# Designing a minibinder for a ParD antitoxin

A methionine, set just before a proline in a loop near the target's C terminus, marks one end of this binding site. The rest runs along helices rich in isoleucine and charged residues, and across the loop joining them. The target is a type II toxin-antitoxin system ParD family antitoxin from a Chloroflexia bacterium, and the binder is a helical protein of 66 residues. Every structure and binding verdict here comes from computation, not experiment.

Target sequence: MVIHVPADIEASIRERVESGDYSDTTEVMRIALRLLDARERRIEEIRASIAKGIAEIERGEGIELTPELMDEIEREVEERVRLGEMPKPDVCP

Starting binder: DEALRLALERAIERFEEAVSSGDPEEQAEALLDFIREMAEIFKNSGKSDLAAFIIRRFLDDYFDPS

Structure prediction before any mutation:
């Protein structure tokens, strides 16, 4: 298969190899595809988490999202972030 | 509902991009923006009574994945 690469993309790949950070254009593309795969996996995990909540709530457990409740949820997020609870990007080997 | 699904898809992609940039303060802002977007999306689809549960369920998964 032959892939046509626009000049700006080609230049970006070339610059990375010329900087010495990567051995060749194939390595750049492999790493880029690996990162793309990880991002797609992350998006699917978020999508699946929301779908799970939708399925669970369809059993009739809804409550109205009042401004007070929304404010409470936002404060909880801010507090958990302050305590360092943010999930790390998945970089484990 | 296609409009709901597309709106959620765009919000998810925006959130993932912002979180992936690696700045903790921007990650917090991105998370808050995301739950606000979800709340609006569900409200616009006539599902405001489902939004709080779905948002909190998502946050539980996000902060404490199992």
């Amino acid at each position: 298969m032959v892939i046509h690469v626009p000049a700006d993309i080609e230049a970006s790949i070339r610059e990375r190899v010329e900087s010495g950070d990567y051995s060749d254009t194939t390595e750049v593309m492999r790493i880029a595809l690996r990162l793309l795969d990880a991002r797609e996996r992350r998006i699917e995990e978020i999508r699946a988490s929301i779908a799970k909540g939708i399925a669970e709530i369809e059993r009739g457990e809804g409550i109205e999202l009042t401004p007070e409740l929304m404010d409470e949820i936002e404060r909880e997020v801010e507090e958990r972030v302050r305590l360092g609870e943010m999930p790390k990007p998945d970089v484990c080997p | 509902d296609e409009a709901l699904r597309l709106a959620l898809e765009r919000a998810i992609e925006r959130f993932e991009e912002a979180v992936s940039s690696g700045d903790p303060e921007e990650q917090a802002e991105a998370l808050l923006d995301f739950i606000r977007e979800m709340a609006e999306i569900f409200k616009n689809s006539g599902k405001s009574d489902l939004a709080a549960f779905i948002i909190r369920r998502f946050l539980d998964d996000y902060f404490d994945p199992s």

Each design makes one or more swaps in the incumbent, the best binder so far. Residues belong to the binder unless marked as the target's.

## The rim and the central loop

Does Q27N undermine what the starting binder is predicted to do well? No, it keeps pace, and the incumbent stays. Gln27 in helix 2 only grazes target Met86, as does the shorter asparagine.

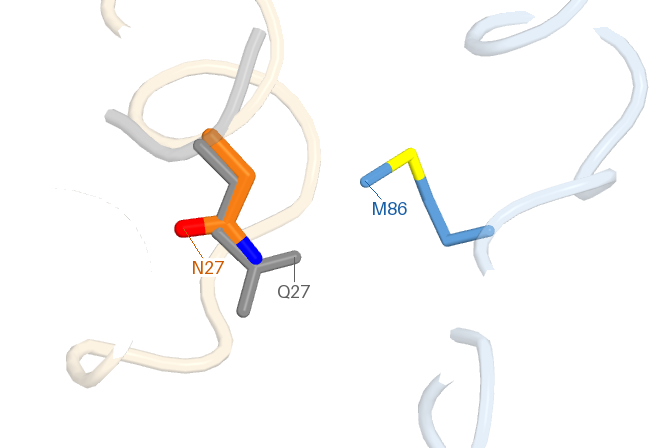
Q27N beside target Met86, with the old side chain gray, the new one orange and target residues blue, as in all close-ups. Throughout, dashed lines are the polar contacts of just the one model drawn; the text counts only contacts that most of the models share.

Might S48L/F53T make this a weaker binder? No, it is predicted to be stronger, and becomes the incumbent. In the loop before helix 3, Ser48 hydrogen-bonds to target Glu64, whereas Leu48 packs against target Leu65 and pairs with its backbone. In helix 3, Phe53 lies on target Gly53, Glu56 and Ile57; the smaller Thr53 keeps Ile57 and hydrogen-bonds to the target backbone at Glu61 and Ile63. Both swaps plausibly help secure the target's loop, but their contributions cannot be separated.

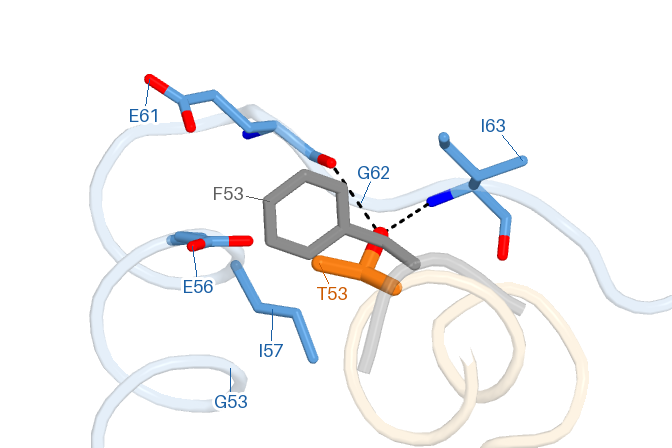
F53T with target Gly53, Glu56, Ile57 and Glu61 through Ile63.

If I introduce T53S, does predicted binding go down? Yes, it drops. Serine keeps threonine's contacts, so these do not explain the loss. The missing methyl may loosen the fit, and Asp61 also loses its salt bridge to target Lys52.

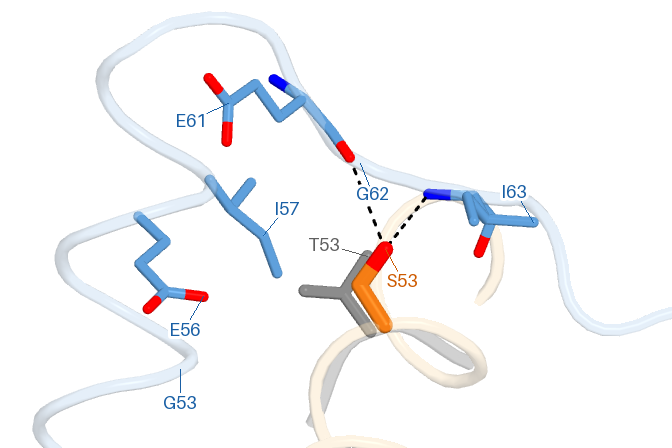
T53S with target Gly53, Glu56, Ile57 and Glu61 through Ile63.

## Helix 3 and its neighbors

Is A28P/R57H predicted to bind more tightly or more loosely than the incumbent? More loosely. Pro28 touches target Val81 as alanine does, though proline can strain a helix. His57 keeps arginine's packing on target Lys52 and Gly53 but trades the salt bridge with target Glu56 for a hydrogen bond. Either swap could be responsible.

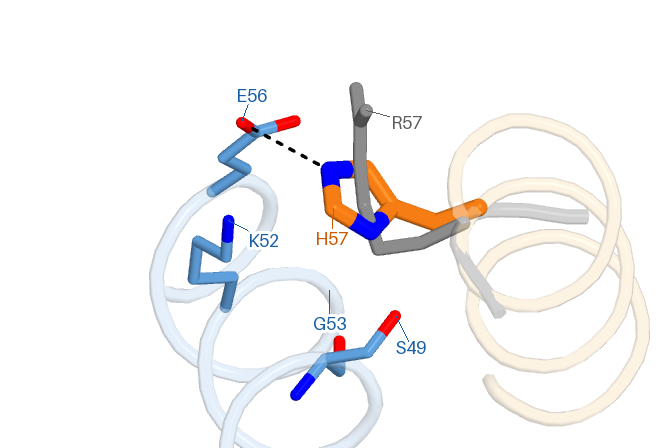
R57H with target Ser49, Lys52, Gly53 and Glu56.

Would you keep F58Y or drop it? Drop it; predicted binding suffers. Phe58 in helix 3 rests on target Ile46, and tyrosine also reaches target Ser49. The added hydroxyl shows no hydrogen bond to the target, so it may be costly to bury.

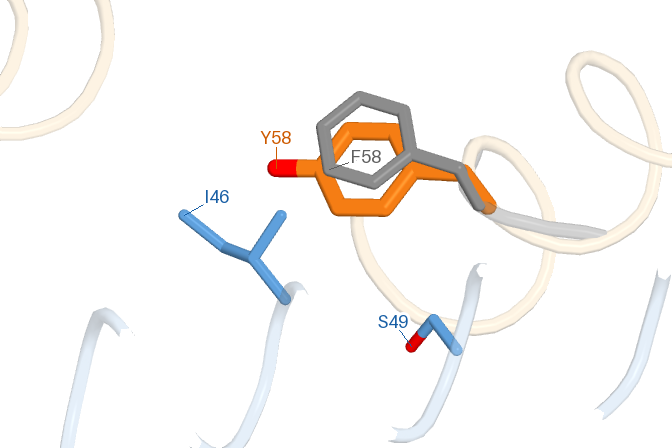
F58Y with target Ile46 and Ser49.

Should I expect A51V/F63E to boost binding? No, expect a decline. At the start of helix 3, Val51 meets target Leu65 just as alanine does. At the far end, Phe63 packs on target Arg80 and Glu85, while Glu63 retains only Arg80. An acid near target Glu85 may be unwelcome, but the bulkier valine could also be at fault.

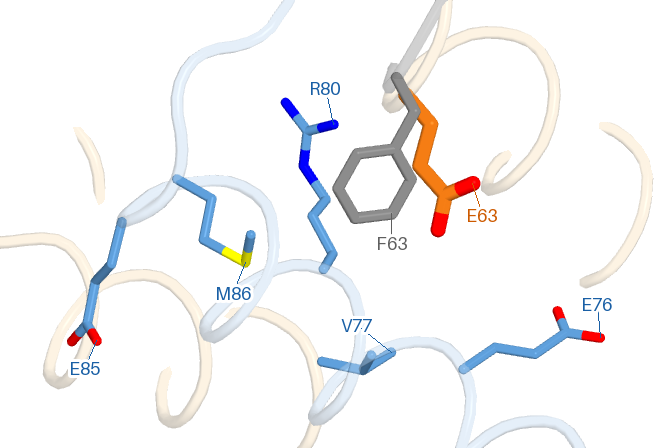
F63E with target Glu76, Val77, Arg80, Glu85 and Met86.

Does I12L/L50S undermine the incumbent's predicted binding? Yes, severely. Ile12 in helix 1 nestles against target Ile43, Ile46 and Ile50, but leucine reaches only Ile46. In the loop, Ser50 keeps leucine's contact with target Ile57. The lost hydrophobic packing points to I12L, although this design alone cannot prove it.

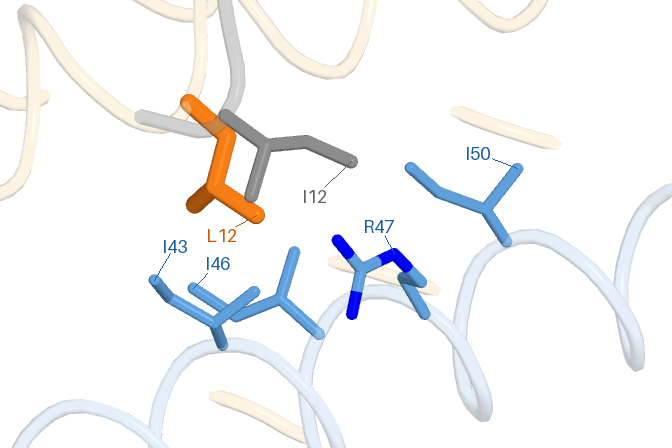
I12L with target Ile43, Ile46, Arg47 and Ile50.

Might L48I make this a weaker binder? No, it is predicted to be about equivalent, and Leu48 stays. Isoleucine only brushes target Leu65 and loses leucine's backbone hydrogen bond to it. That contact therefore appears dispensable.

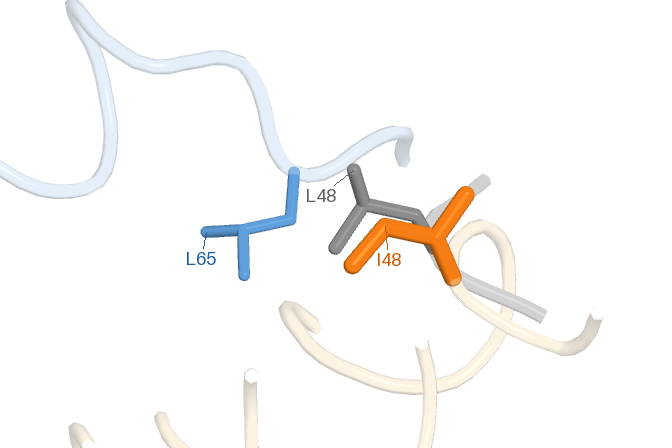
L48I with target Leu65.

If I introduce L59Q, does predicted binding go down? No, it holds steady, leaving the incumbent in place. Leu59 in helix 3 packs against target Val77, whereas glutamine skims target Ile73, Glu76 and Val77. Leu31 and Leu32 also cover that valine, which may explain the tolerance.

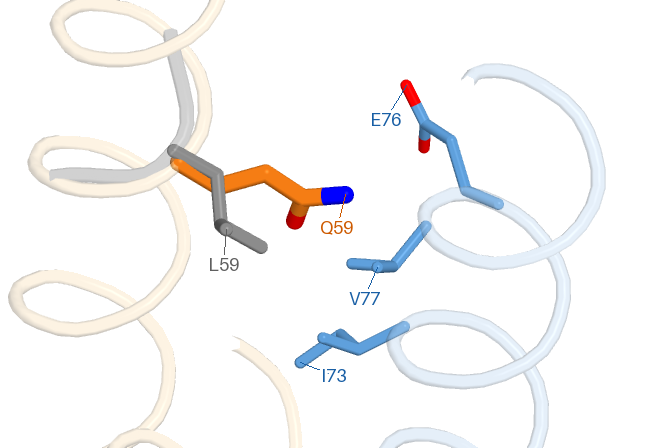
L59Q with target Ile73, Glu76 and Val77.

## The target's two loops

Is P24E predicted to bind more tightly or more loosely than the incumbent? More tightly, so it is carried forward. Pro24, early in helix 2, has no lasting contact with the target. Glu24 packs against target Met86, and Phe63 now touches that methionine too. No salt bridge to the target appears at Glu24, so the gain may come from its longer reach or from removing proline's constraint.

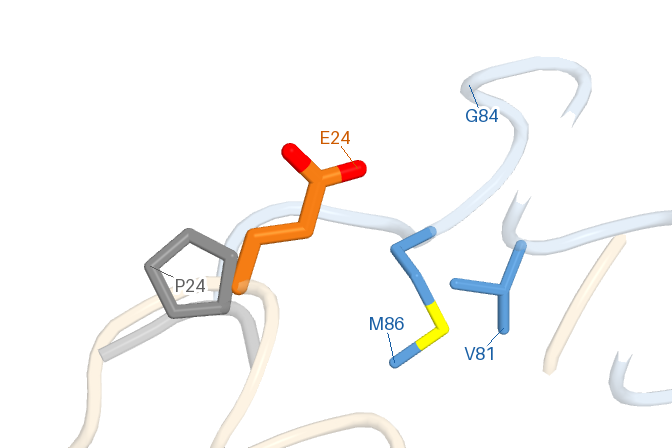
P24E with target Val81, Gly84 and Met86.

Would you keep Q27K or drop it? Either way, predicted binding hardly shifts, so Gln27 remains. Glutamine lightly touches target Met86, Pro87 and Pro89, and lysine only Met86. Like the asparagine result, this suggests an undemanding rim position.

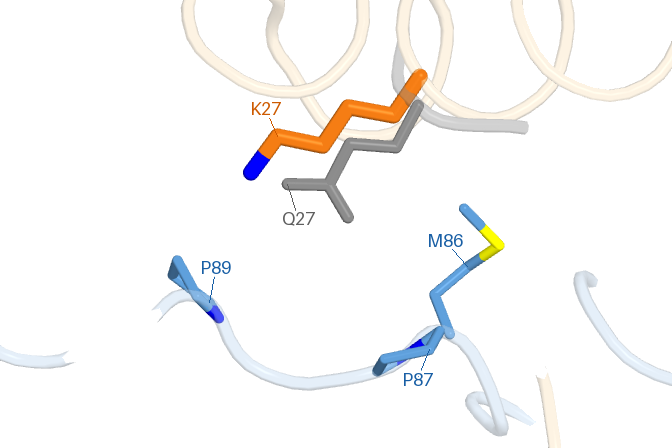
Q27K with target Met86, Pro87 and Pro89.

Should I expect L50S alone to boost binding? Yes, a boost is predicted, making this the incumbent. Ser50 retains leucine's contact with target Ile57 and adds target Gly62, perhaps because a small side chain lets the loops sit closer. This further implicates I12L in the earlier paired loss, though that design also lacked Glu24.

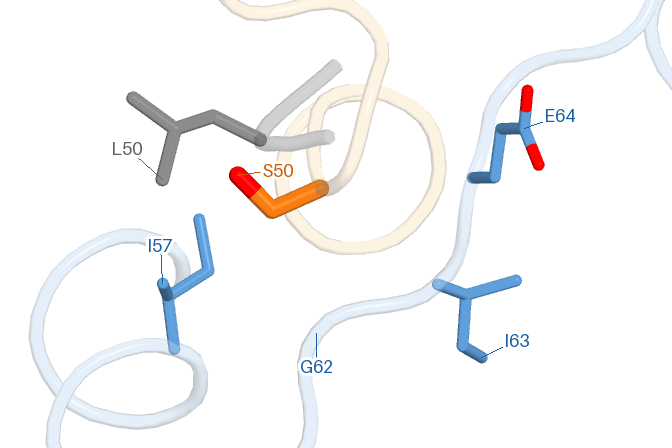
L50S with target Ile57, Gly62, Ile63 and Glu64.

## Along the helical faces

Does E9D/L31F undermine the incumbent's predicted binding? Yes, by a wide margin. In helix 1, Asp9 keeps the salt bridge to target Arg47 but loses glutamate's packing against it. In helix 2, Phe31 meets target Val77 and Met86 as leucine does, while Glu24 loses that methionine. The ring may crowd the site, but neither swap is tested alone.

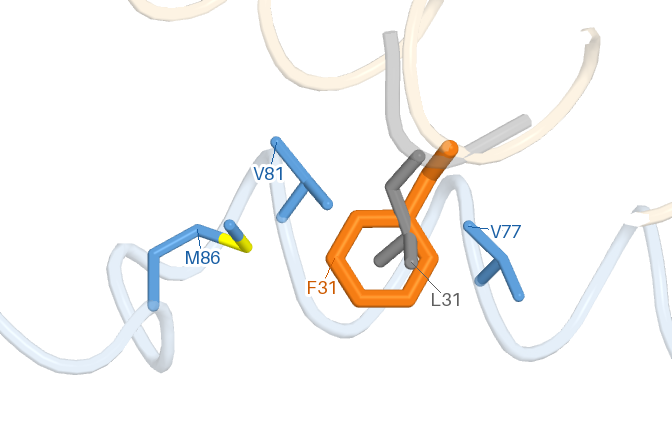
L31F with target Val77, Val81 and Met86.

Might R57Q make this a weaker binder? Yes, a weaker one is predicted. Glutamine preserves the packing on target Lys52 and Gly53 but loses arginine's salt bridge to target Glu56. Histidine loses it too, suggesting that positive charge matters here.

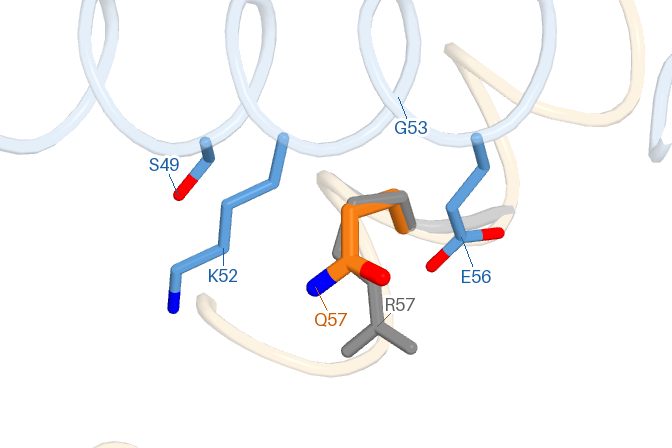
R57Q with target Ser49, Lys52, Gly53 and Glu56.

If I introduce F63L, does predicted binding go down? No, it stays about level, and Phe63 is retained. Leucine gives up target Val77 but still packs on target Arg80, Glu85 and Met86. A nonpolar side chain seems sufficient, even without a ring.

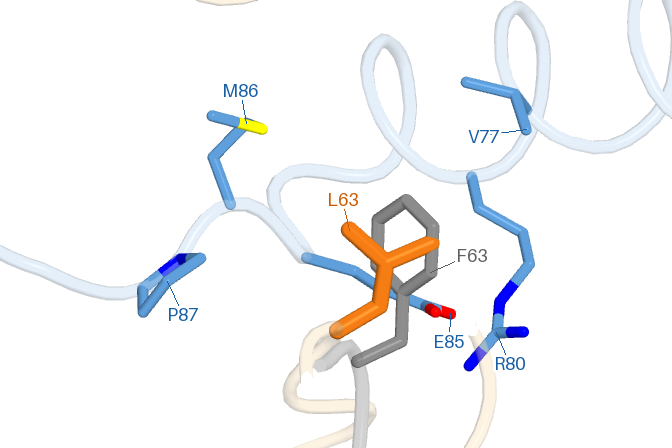
F63L with target Val77, Arg80, Glu85, Met86 and Pro87.

Is L32N predicted to bind more tightly or more loosely than the incumbent? More loosely. Both side chains contact target Glu74 and Val77 from helix 2, but a polar amide probably suits the valine and the glutamate's carbon chain less well. Ala51 also loses its backbone hydrogen bond to target Ile63.

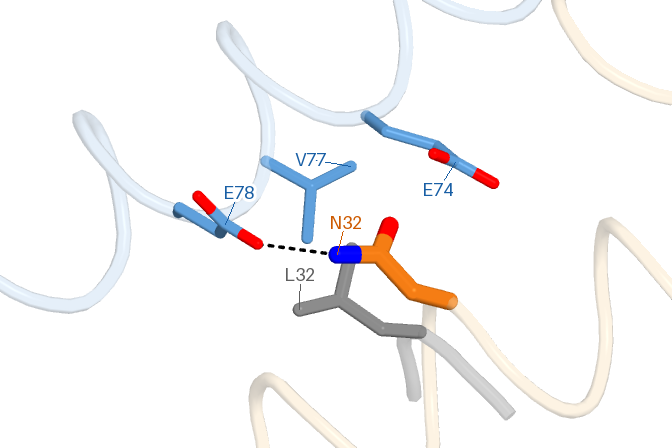
L32N with target Glu74, Val77 and Glu78.

## What the target asks of a binder

The best design carries P24E/S48L/L50S/F53T. It is predicted to bind far better than the starting binder, with a confidently modelled interface.

Final binder: DEALRLALERAIERFEEAVSSGDEEEQAEALLDFIREMAEIFKNSGKLDSAATIIRRFLDDYFDPS

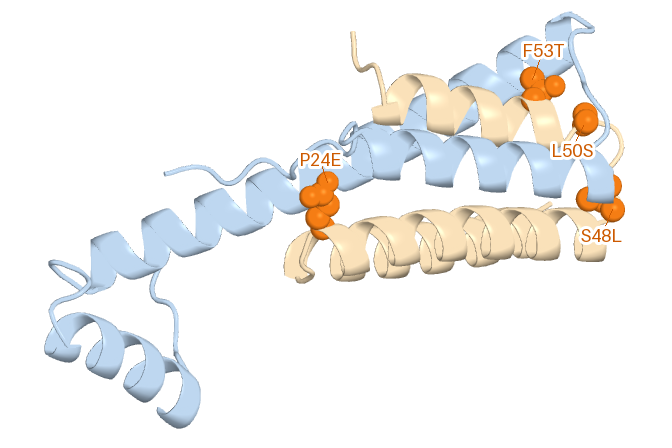
The final complex, with the target pale blue, the binder pale orange and side chains that differ from the start as orange spheres.

The predictions favor nonpolar side chains against the target's helices: Ile12 on the isoleucine patch, Phe58 on target Ile46, and Leu32 on target Val77. At the target's central loop, they favor a small Ser50 and a Thr53 that hydrogen-bonds to the backbone. Arg57 supplies a positive partner for target Glu56, and glutamate is preferred to proline at position 24, beside target Met86.

Positions 27, 48 and 59 tolerate the alternatives tried, and 63 accepts leucine. The predictions argue against serine at 53, removing the charge at 57, and adding polarity at 32 or 58. I12L is probably best avoided too, while A28P/R57H, A51V/F63E and E9D/L31F are disfavored as pairs, with the blame within each unresolved.